The target is a DUF1428 domain-containing protein from Rhodobacterales, and the sequence used here may represent a single domain of it. The binding site combines helices bearing both aromatic and charged side chains with neighbouring strands and loops. The binder is a nanobody of 125 residues.

Target sequence: MDFIDCMLAPVDATRLDAYKDFAAKVDAAFIKHGALEVVDCLAEDVPDGEVTSLPKAVALKEGEVVGFAWIRWPSREVRDAAYEKVFSEDPSLNEFPFDGKRMIFGGFTPIVDLMAN

Starting nanobody: DVQLVESGGGLVQPGGSLRLSCAASGRTISAYTMGWFRQAPGKEREFVVAIQWNGSTYDAVSLEGRFTISRDNAKNTVYLQINSLRPEDTAVYYCASPAKFTFGRLTSPEDYAYWGQGTLVTVSS

Folding the sequences together gives this model.
């Protein structure tokens, strides 16, 4: 059964090129180790919210934008092993170009999984 | 074969600071949660602070932020900085790591599979 990871991070708006370069490198490593799909994005239309929001979830500071990524895995087991391999083979990949303490993440089981066509 | 070796313990005055080290072998610490626990005489082992794969840290609320974890991935070493030391901080301090990768926050000794031998911190009264 497919397994989905979701990540949010606060990205310094003056360092977007560094973030993009990092994302390309780490996402390629996830694909190498069994991810089916990785999508990494920067905020474009993200509301501030009142009670909560994506900016609040990462304690977003002035001058930052929310980064969002998700990963599709073929199984929980492939996903768990991939994290070990990716960060053991290149420890520099978890030296993030953003504040890792405000990064949030989680793993999810799809309950509805539809594709057009 | 995962091995964790603590060092840096010793006798310290109240109000002082101390930095403990945990050198790891057989495991790349950047891929796993690394945690610190302590055990005072006659008490059970209690959670102090941990650092996750992404650099995120979490600590026991009762310790009032006096305990800070950090790591040096190049040296495969984890550190515990203890500030404003009190006599009740006297304990054997243990470095620990879980069996497998997880996103979860691990605060119980049962969550950890690999343990160091411990290093004694004594705070004079």
């Amino acid at each position: 059964m497919d397994f989905i990871d979701c990540m949010l991070a606060p990205v310094d708006a003056t360092r977007l090129d560094a973030y993009k370069d990092f994302a390309a490198k780490v996402d390629a490593a996830f694909i190498k180790h069994g991810a089916l799909e990785v999508v990494d994005c920067l905020a474009e239309d993200v509301p501030d919210g009142e009670v909560t929001s994506l900016p609040k979830a990462v304690a977003l500071k002035e001058g930052e934008v929310v980064g969002f990524a998700w990963i599709r895995w073929p199984s929980r087991e492939v996903r768990d092993a991939a994290y070990e391999k990716v960060f053991s083979e290149d420890p520099s990949l978890n030296e993030f170009p953003f504040d890792g303490k405000r990064m949030i993440f989680g793993g999810f089981t799809p309950i509805v999984d539809l594709m057009a066509n | 074969d995962v091995q964790l070796v603590e060092s840096g313990g010793g006798l310290v005055q109240p109000g002082g600071s101390l930095r403990l080290s945990c050198a790891a072998s057989g495991r790349t610490i950047s891929a796993y949660t690394m945690g610190w626990f302590r055990q005072a005489p006659g008490k059970e082992r209690e959670f102090v602070v941990a650092i996750q794969w992404n650099g995120s840290t979490y600590d026991a609320v009762s310790l009032e932020g006096r305990f800070t974890i950090s790591r040096d991935n190049a040296k495969n070493t984890v550190y515990l900085q203890i500030n404003s030391l009190r006599p009740e901080d006297t304990a054997v301090y243990y470095c620990a790591s879980p069996a497998k990768f997880t996103f979860g926050r691990l605060t119980s000794p049962e969550d950890y599979a690999y343990w160091g031998q411990g290093t004694l911190v004594t705070v004079s009264s």

Numbering runs sequentially along each chain, without an antibody scheme. All structures here are predicted, and every verdict on binding is computed from them rather than measured.

At the start, the binder's CDR1 lies against the target's Glu84, Phe87, Ser88 and Asn94. Trp53 in CDR2 meets the target's Tyr83, Phe87, Phe96 and Phe105, while Phe101 and Phe103 in CDR3 both touch its Tyr83. Each candidate makes one replacement in the incumbent, the best design so far, and is compared with it.

## Candidate 1: Ala31→Pro

One would expect the Ala31→Pro variant to bind more tightly than the starting design. In CDR1, alanine touches only the target's Glu84. Proline keeps that contact and adds the target's Phe87, while the binder's Phe101 also reaches Glu84. The ring plausibly supplies extra nonpolar surface and steadies the loop. This candidate becomes the incumbent.

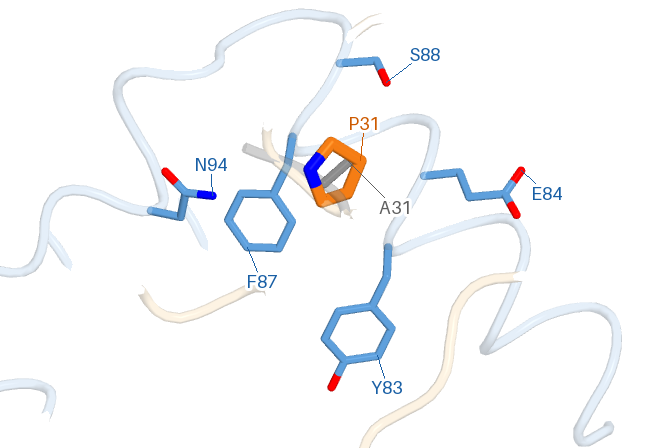
Ala31→Pro beside the target's Tyr83, Glu84 and Phe87, with the old side chain gray, the new one orange and target residues blue. Throughout, dashed lines are the polar contacts of just the one model drawn; the discussion ignores those that don't recur across predictions.

## Candidate 2: Phe101→Ile

The Phe101→Ile variant looks like a worse binder than the incumbent in the prediction. This CDR3 phenylalanine rests on the target's Asp80, Tyr83 and Glu84. Isoleucine loses Glu84, and although its backbone gains hydrogen bonds to the target's Arg76 and Arg79, the binder's Ser30 loses its own. A flat ring may cover this helical surface better than a branched chain.

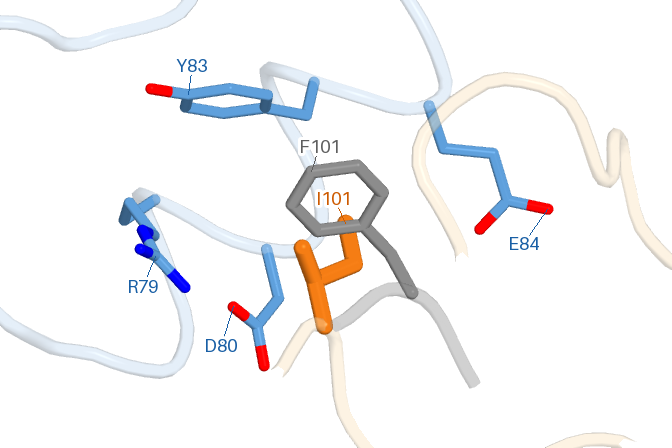
Phe101→Ile with the target's Arg79, Asp80, Tyr83 and Glu84.

## Candidate 3: Tyr32→His

The predicted affinity of Tyr32→His comes out behind the incumbent's. Tyr32, in CDR1, both lies against the target's Glu84 and hydrogen-bonds to it. Histidine keeps the contact but not the bond, probably because it is too short to put a donor where the tyrosine hydroxyl sits.

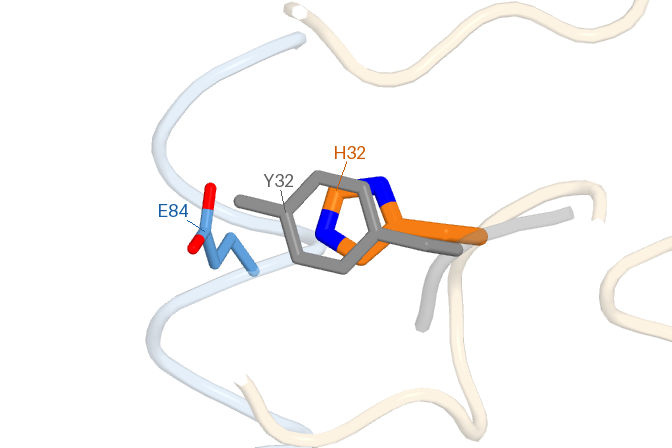
Tyr32→His next to the target's Glu84.

## Candidate 4: Tyr32→Val

One would expect Tyr32→Val to bind more weakly than the incumbent. Valine has no side-chain donor and only grazes the target's Glu84. The binder's Arg27 forms a salt bridge with that glutamate, apparently without making up the loss. Both replacements here suggest that tyrosine's reach and hydroxyl matter.

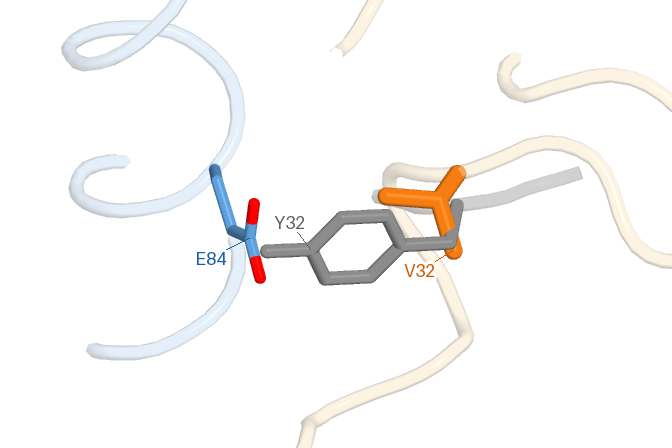
Tyr32→Val alongside the target's Glu84.

## Candidate 5: Ser30→Thr

As modelled, Ser30→Thr looks like neither a better nor a worse binder than the incumbent. This CDR1 serine hydrogen-bonds to the backbone of the target's Phe87 and, through its own backbone, to the target's Asn94. Threonine simply rests against both, while the binder's Arg71 picks up a bond to Asn94. Serine's bonds thus seem exchangeable, but a tie leaves it in place.

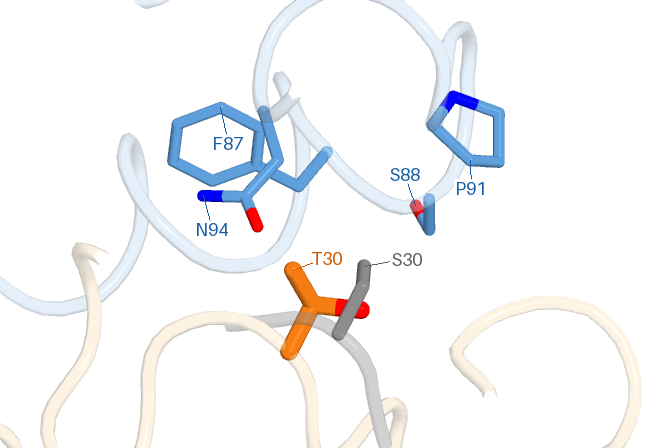
Ser30→Thr among the target's Phe87, Ser88, Pro91 and Asn94.

## Candidate 6: Asn54→Arg

Set against the incumbent, the computed affinity of Asn54→Arg comes out behind. In CDR2, asparagine touches the target's Phe96 and Phe105 and hydrogen-bonds to its Gly100 backbone. Arginine keeps the bond and adds another to the target's Met103 backbone, but loses Phe105. That lost contact, or the cost of confining a long charged chain, may outweigh the gain.

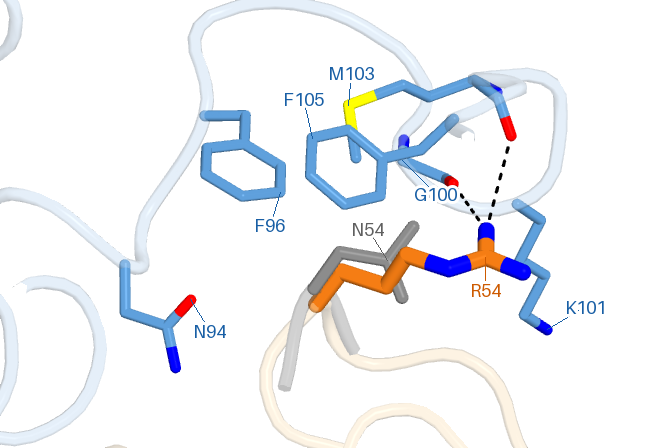
Asn54→Arg with the target's Phe96, Gly100, Met103 and Phe105.

## Candidate 7: Thr28→Ser

One would expect Thr28→Ser to bind about as tightly as the incumbent. Threonine in CDR1 leans on the target's Ser88, whereas serine merely brushes its Phe87 and Pro91. The threonine methyl group appears to contribute little, and the incumbent stays.

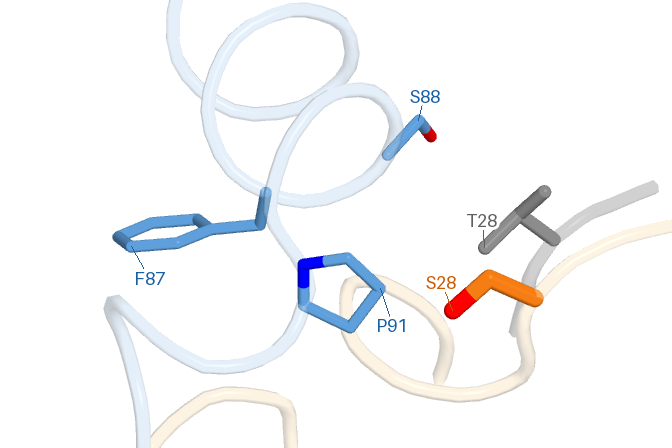
Thr28→Ser near the target's Phe87, Ser88 and Pro91.

## Candidate 8: Ser30→Asp

The prediction makes Ser30→Asp look like a far worse binder than the incumbent. It yields no reliable bound arrangement, so new contacts cannot be read. Serine's hydroxyl bonds to the backbone of the target's Phe87, and one possibility is that a carboxylate is poorly accommodated where neutral serine and threonine both fit.

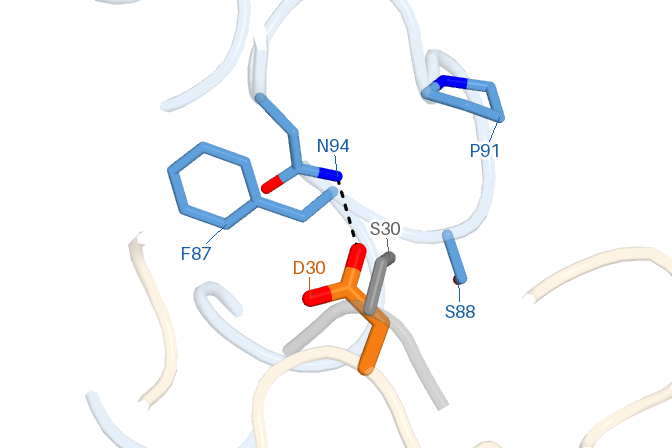
Ser30→Asp with the target's Phe87, Pro91 and Asn94.

## Candidate 9: Ser30→Tyr

The modelled affinity of Ser30→Tyr falls behind the incumbent's. Like threonine, tyrosine touches the target's Phe87 and Asn94 without serine's hydrogen bonds. Here, however, the binder's Trp53 also loses its backbone bond to Asn94, and the binder's Asn54 leaves the target's Phe96. The bulky ring probably disturbs neighbouring CDR2.

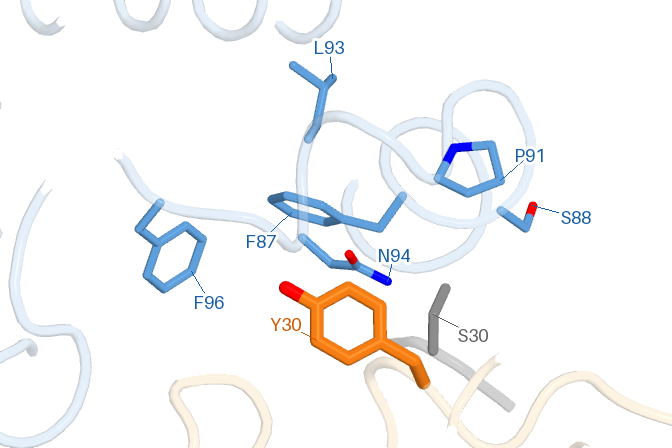
Ser30→Tyr amid the target's Phe87, Pro91, Asn94 and Phe96.

## Candidate 10: Trp53→Tyr

One would expect Trp53→Tyr to bind far more weakly than the incumbent. Tryptophan sits in a largely nonpolar patch formed by the target's Met7, Tyr83, Phe87, Phe96, Met103 and Phe105. With tyrosine, the complex cannot be modelled with confidence. Burying a hydroxyl without a partner could be costly here, though that remains an inference.

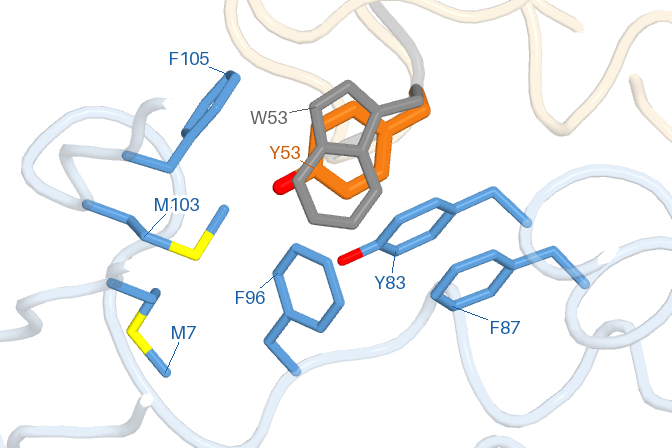
Trp53→Tyr with the target's Tyr83, Phe87, Phe96 and Phe105.

## Candidate 11: Trp53→Pro

Trp53→Pro looks, by prediction, like a much worse binder than the incumbent. Again no trustworthy placement emerges. Proline is probably too small to fill the patch that tryptophan occupies, and its constrained backbone may reshape CDR2.

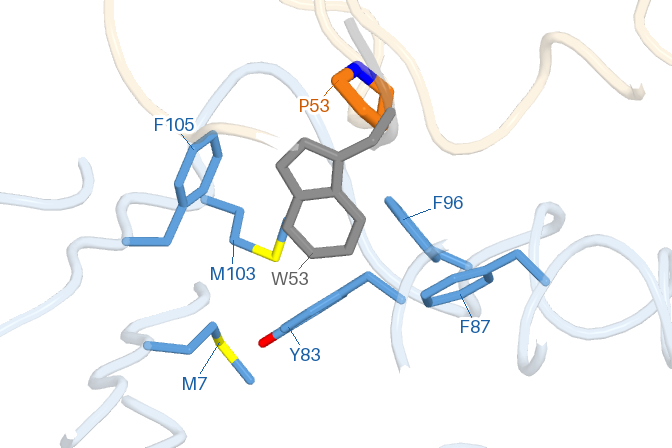
Trp53→Pro beside the target's Met7, Phe87, Phe96 and Phe105.

## Candidate 12: Asn54→Pro

The computed affinity of Asn54→Pro trails the incumbent's. Proline touches the target's Phe96 and Met103 but gives up asparagine's contact with Phe105 and its bond to the Gly100 backbone. The binder's Ser30 and Trp53 also lose their backbone bonds to the target's Asn94. Taken with arginine, this suggests a preference for a compact polar residue.

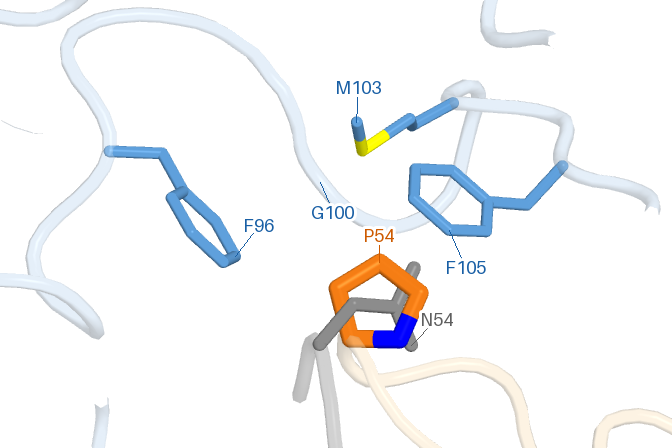
Asn54→Pro with the target's Phe96, Gly100, Met103 and Phe105.

## Candidate 13: Trp53→Phe

One would expect Trp53→Phe to bind more tightly than the incumbent. Phenylalanine keeps tryptophan's nonpolar partners except the target's Met7, and drops the backbone bond to its Asn94. Nearby bonds rearrange: the binder's Ser30 loses its earlier pair, while its Thr28 backbone bonds to the target's Glu84 and its Asn54 to the target's Met103 backbone.

The smaller ring may let both loops settle differently. Since phenylalanine is tyrosine without the hydroxyl, the result also supports the idea that this group is unwelcome here. The new incumbent is Ala31→Pro/Trp53→Phe.

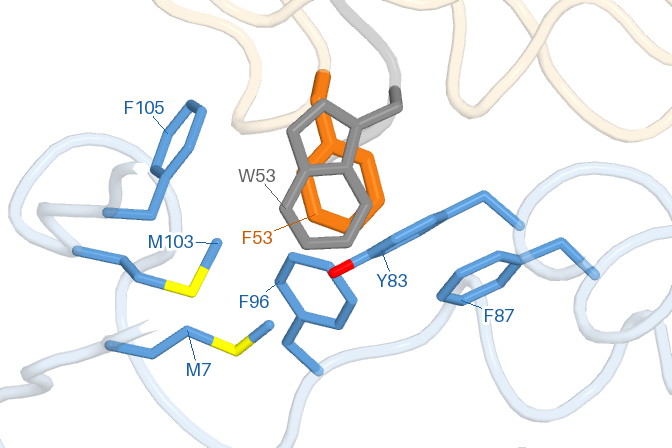
Trp53→Phe among the target's Tyr83, Phe87, Phe96, Met103 and Phe105.

## Candidate 14: Lys100→Ser

In the model, Lys100→Ser looks like neither a better nor a worse binder than the incumbent. Neither side chain at this CDR3 position makes lasting contact with the target. The binder's Phe53 loses touch with the target's Tyr83 at no evident cost, and lysine is retained.

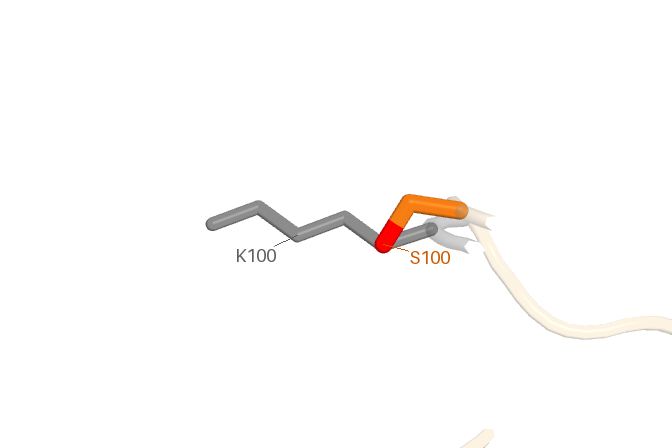
The binder's Lys100→Ser, with no target residue close enough to draw.

## Candidate 15: Arg105→Leu

The predicted affinity of Arg105→Leu comes out behind the incumbent's. This CDR3 position has no persistent target contact before or after. Yet the binder's Phe53 loses the target's Tyr83 and Phe87, and its Thr28 loses the bond to the target's Glu84. The effect is presumably indirect, perhaps through loop shape.

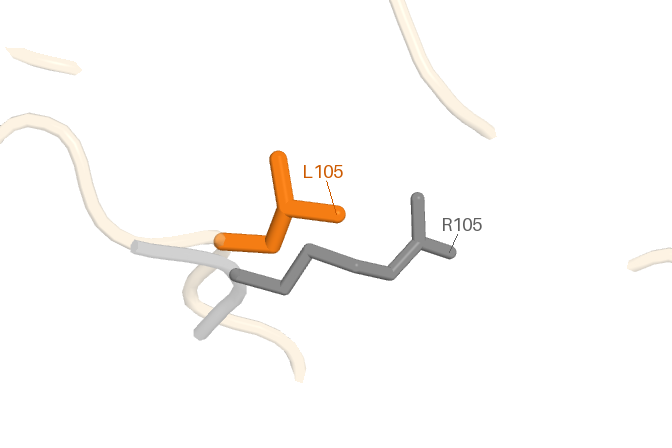
The binder's Arg105→Leu, with no target residue near enough to show.

## Candidate 16: Ser56→Lys

One would expect Ser56→Lys to bind much more weakly than the incumbent. Both side chains at this CDR2 position only skim the target's Lys101, but the replacement brings a positive charge near another, so repulsion is plausible. The binder's Thr28 and Ser30 also lose hydrogen bonds. The slight direct contact does not by itself explain so large a drop.

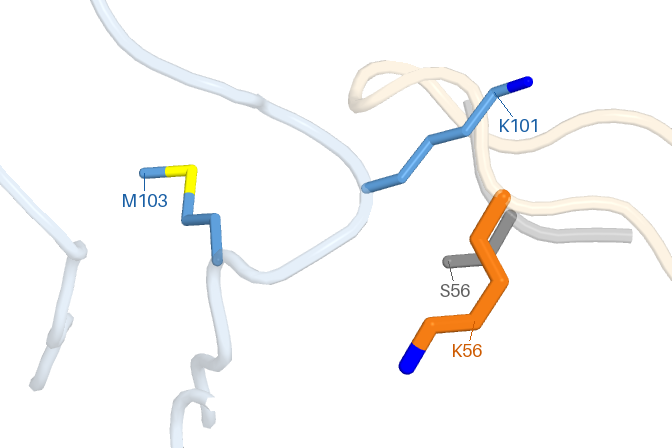
Ser56→Lys near the target's Lys101 and Met103.

## Candidate 17: Ala113→Gly

The Ala113→Gly variant looks like a better binder than the incumbent in the prediction. Neither residue at this CDR3 position holds a contact with the target. Elsewhere, the binder's Asn54 gains a backbone-to-backbone hydrogen bond with the target's Lys101, and its Phe53 loses the target's Tyr83. Glycine's flexibility may help the loops adjust, but the contacts leave the cause unclear. The replacement is carried forward.

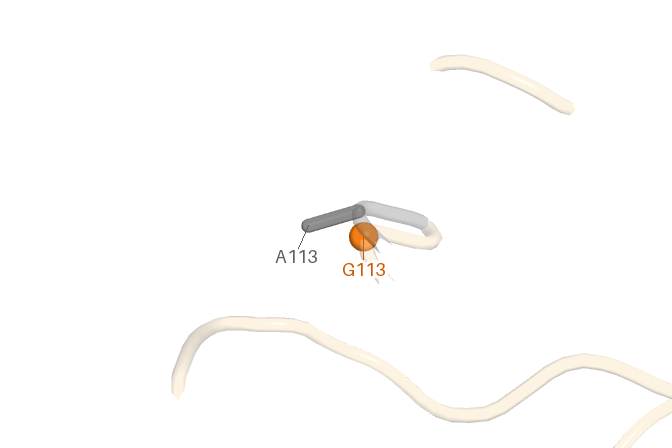
The binder's Ala113→Gly, with no target residue close enough to appear.

## Candidate 18: Phe101→Tyr

The computed affinity of Phe101→Tyr comes out behind the incumbent's. Both rings lie on the target's Arg79, Asp80 and Tyr83, with a backbone bond to its Arg76. The added hydroxyl gains no hydrogen bond, and the binder's Phe53 loses the target's Phe87. A small shift may be responsible, though the nearly identical local contacts explain little.

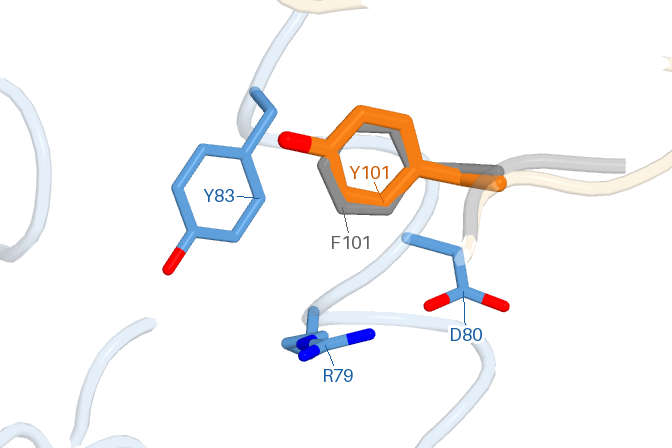
Phe101→Tyr with the target's Arg79, Asp80 and Tyr83.

## The resulting design

The best design overall is Ala31→Pro/Trp53→Phe/Ala113→Gly. It is predicted to bind far better than the starting nanobody, and its interface is modelled with confidence.

Final sequence: DVQLVESGGGLVQPGGSLRLSCAASGRTISPYTMGWFRQAPGKEREFVVAIQFNGSTYDAVSLEGRFTISRDNAKNTVYLQINSLRPEDTAVYYCASPAKFTFGRLTSPEDYGYWGQGTLVTVSS

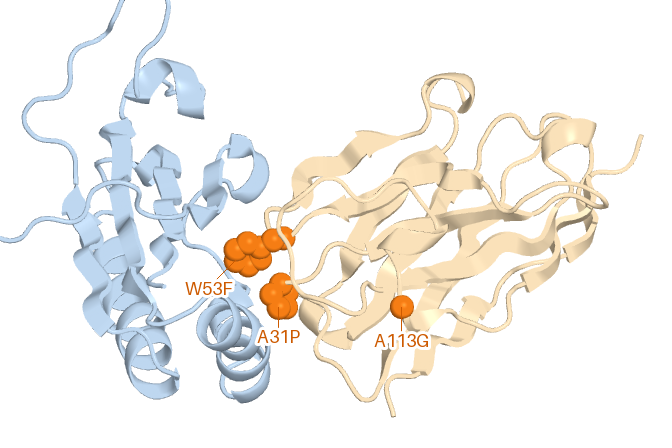
The whole final complex, with the target pale blue, the binder pale orange and side chains that differ from the start as orange spheres.

## What the target wants

The predictions favor nonpolar rings against the target's aromatic residues. Binder position 53 does best with phenylalanine, facing the target's Phe87, Phe96, Met103 and Phe105, and proline at 31 adds contact with its Tyr83 and Phe87. In CDR3, phenylalanine at 101 outperforms isoleucine and tyrosine along the target's helix. The binder's Phe103 also covers the target's Arg79, Tyr83, Phe105 and Gly106, though it is never varied.

Around these rings, the predictions favor well-fitted polar groups: tyrosine at 32 to bond with the target's Glu84, asparagine at 54 to engage its backbone at Gly100, Lys101 and Met103, and small, neutral serine or threonine at 28 and 30. Away from direct contact, they prefer glycine to alanine at binder position 113 and arginine to leucine at 105.

The replacements to avoid most, as modelled, are aspartate at 30, tyrosine or proline at 53, and lysine at 56. Smaller predicted penalties follow from tyrosine at 30, a shorter side chain at 32, and arginine or proline at 54.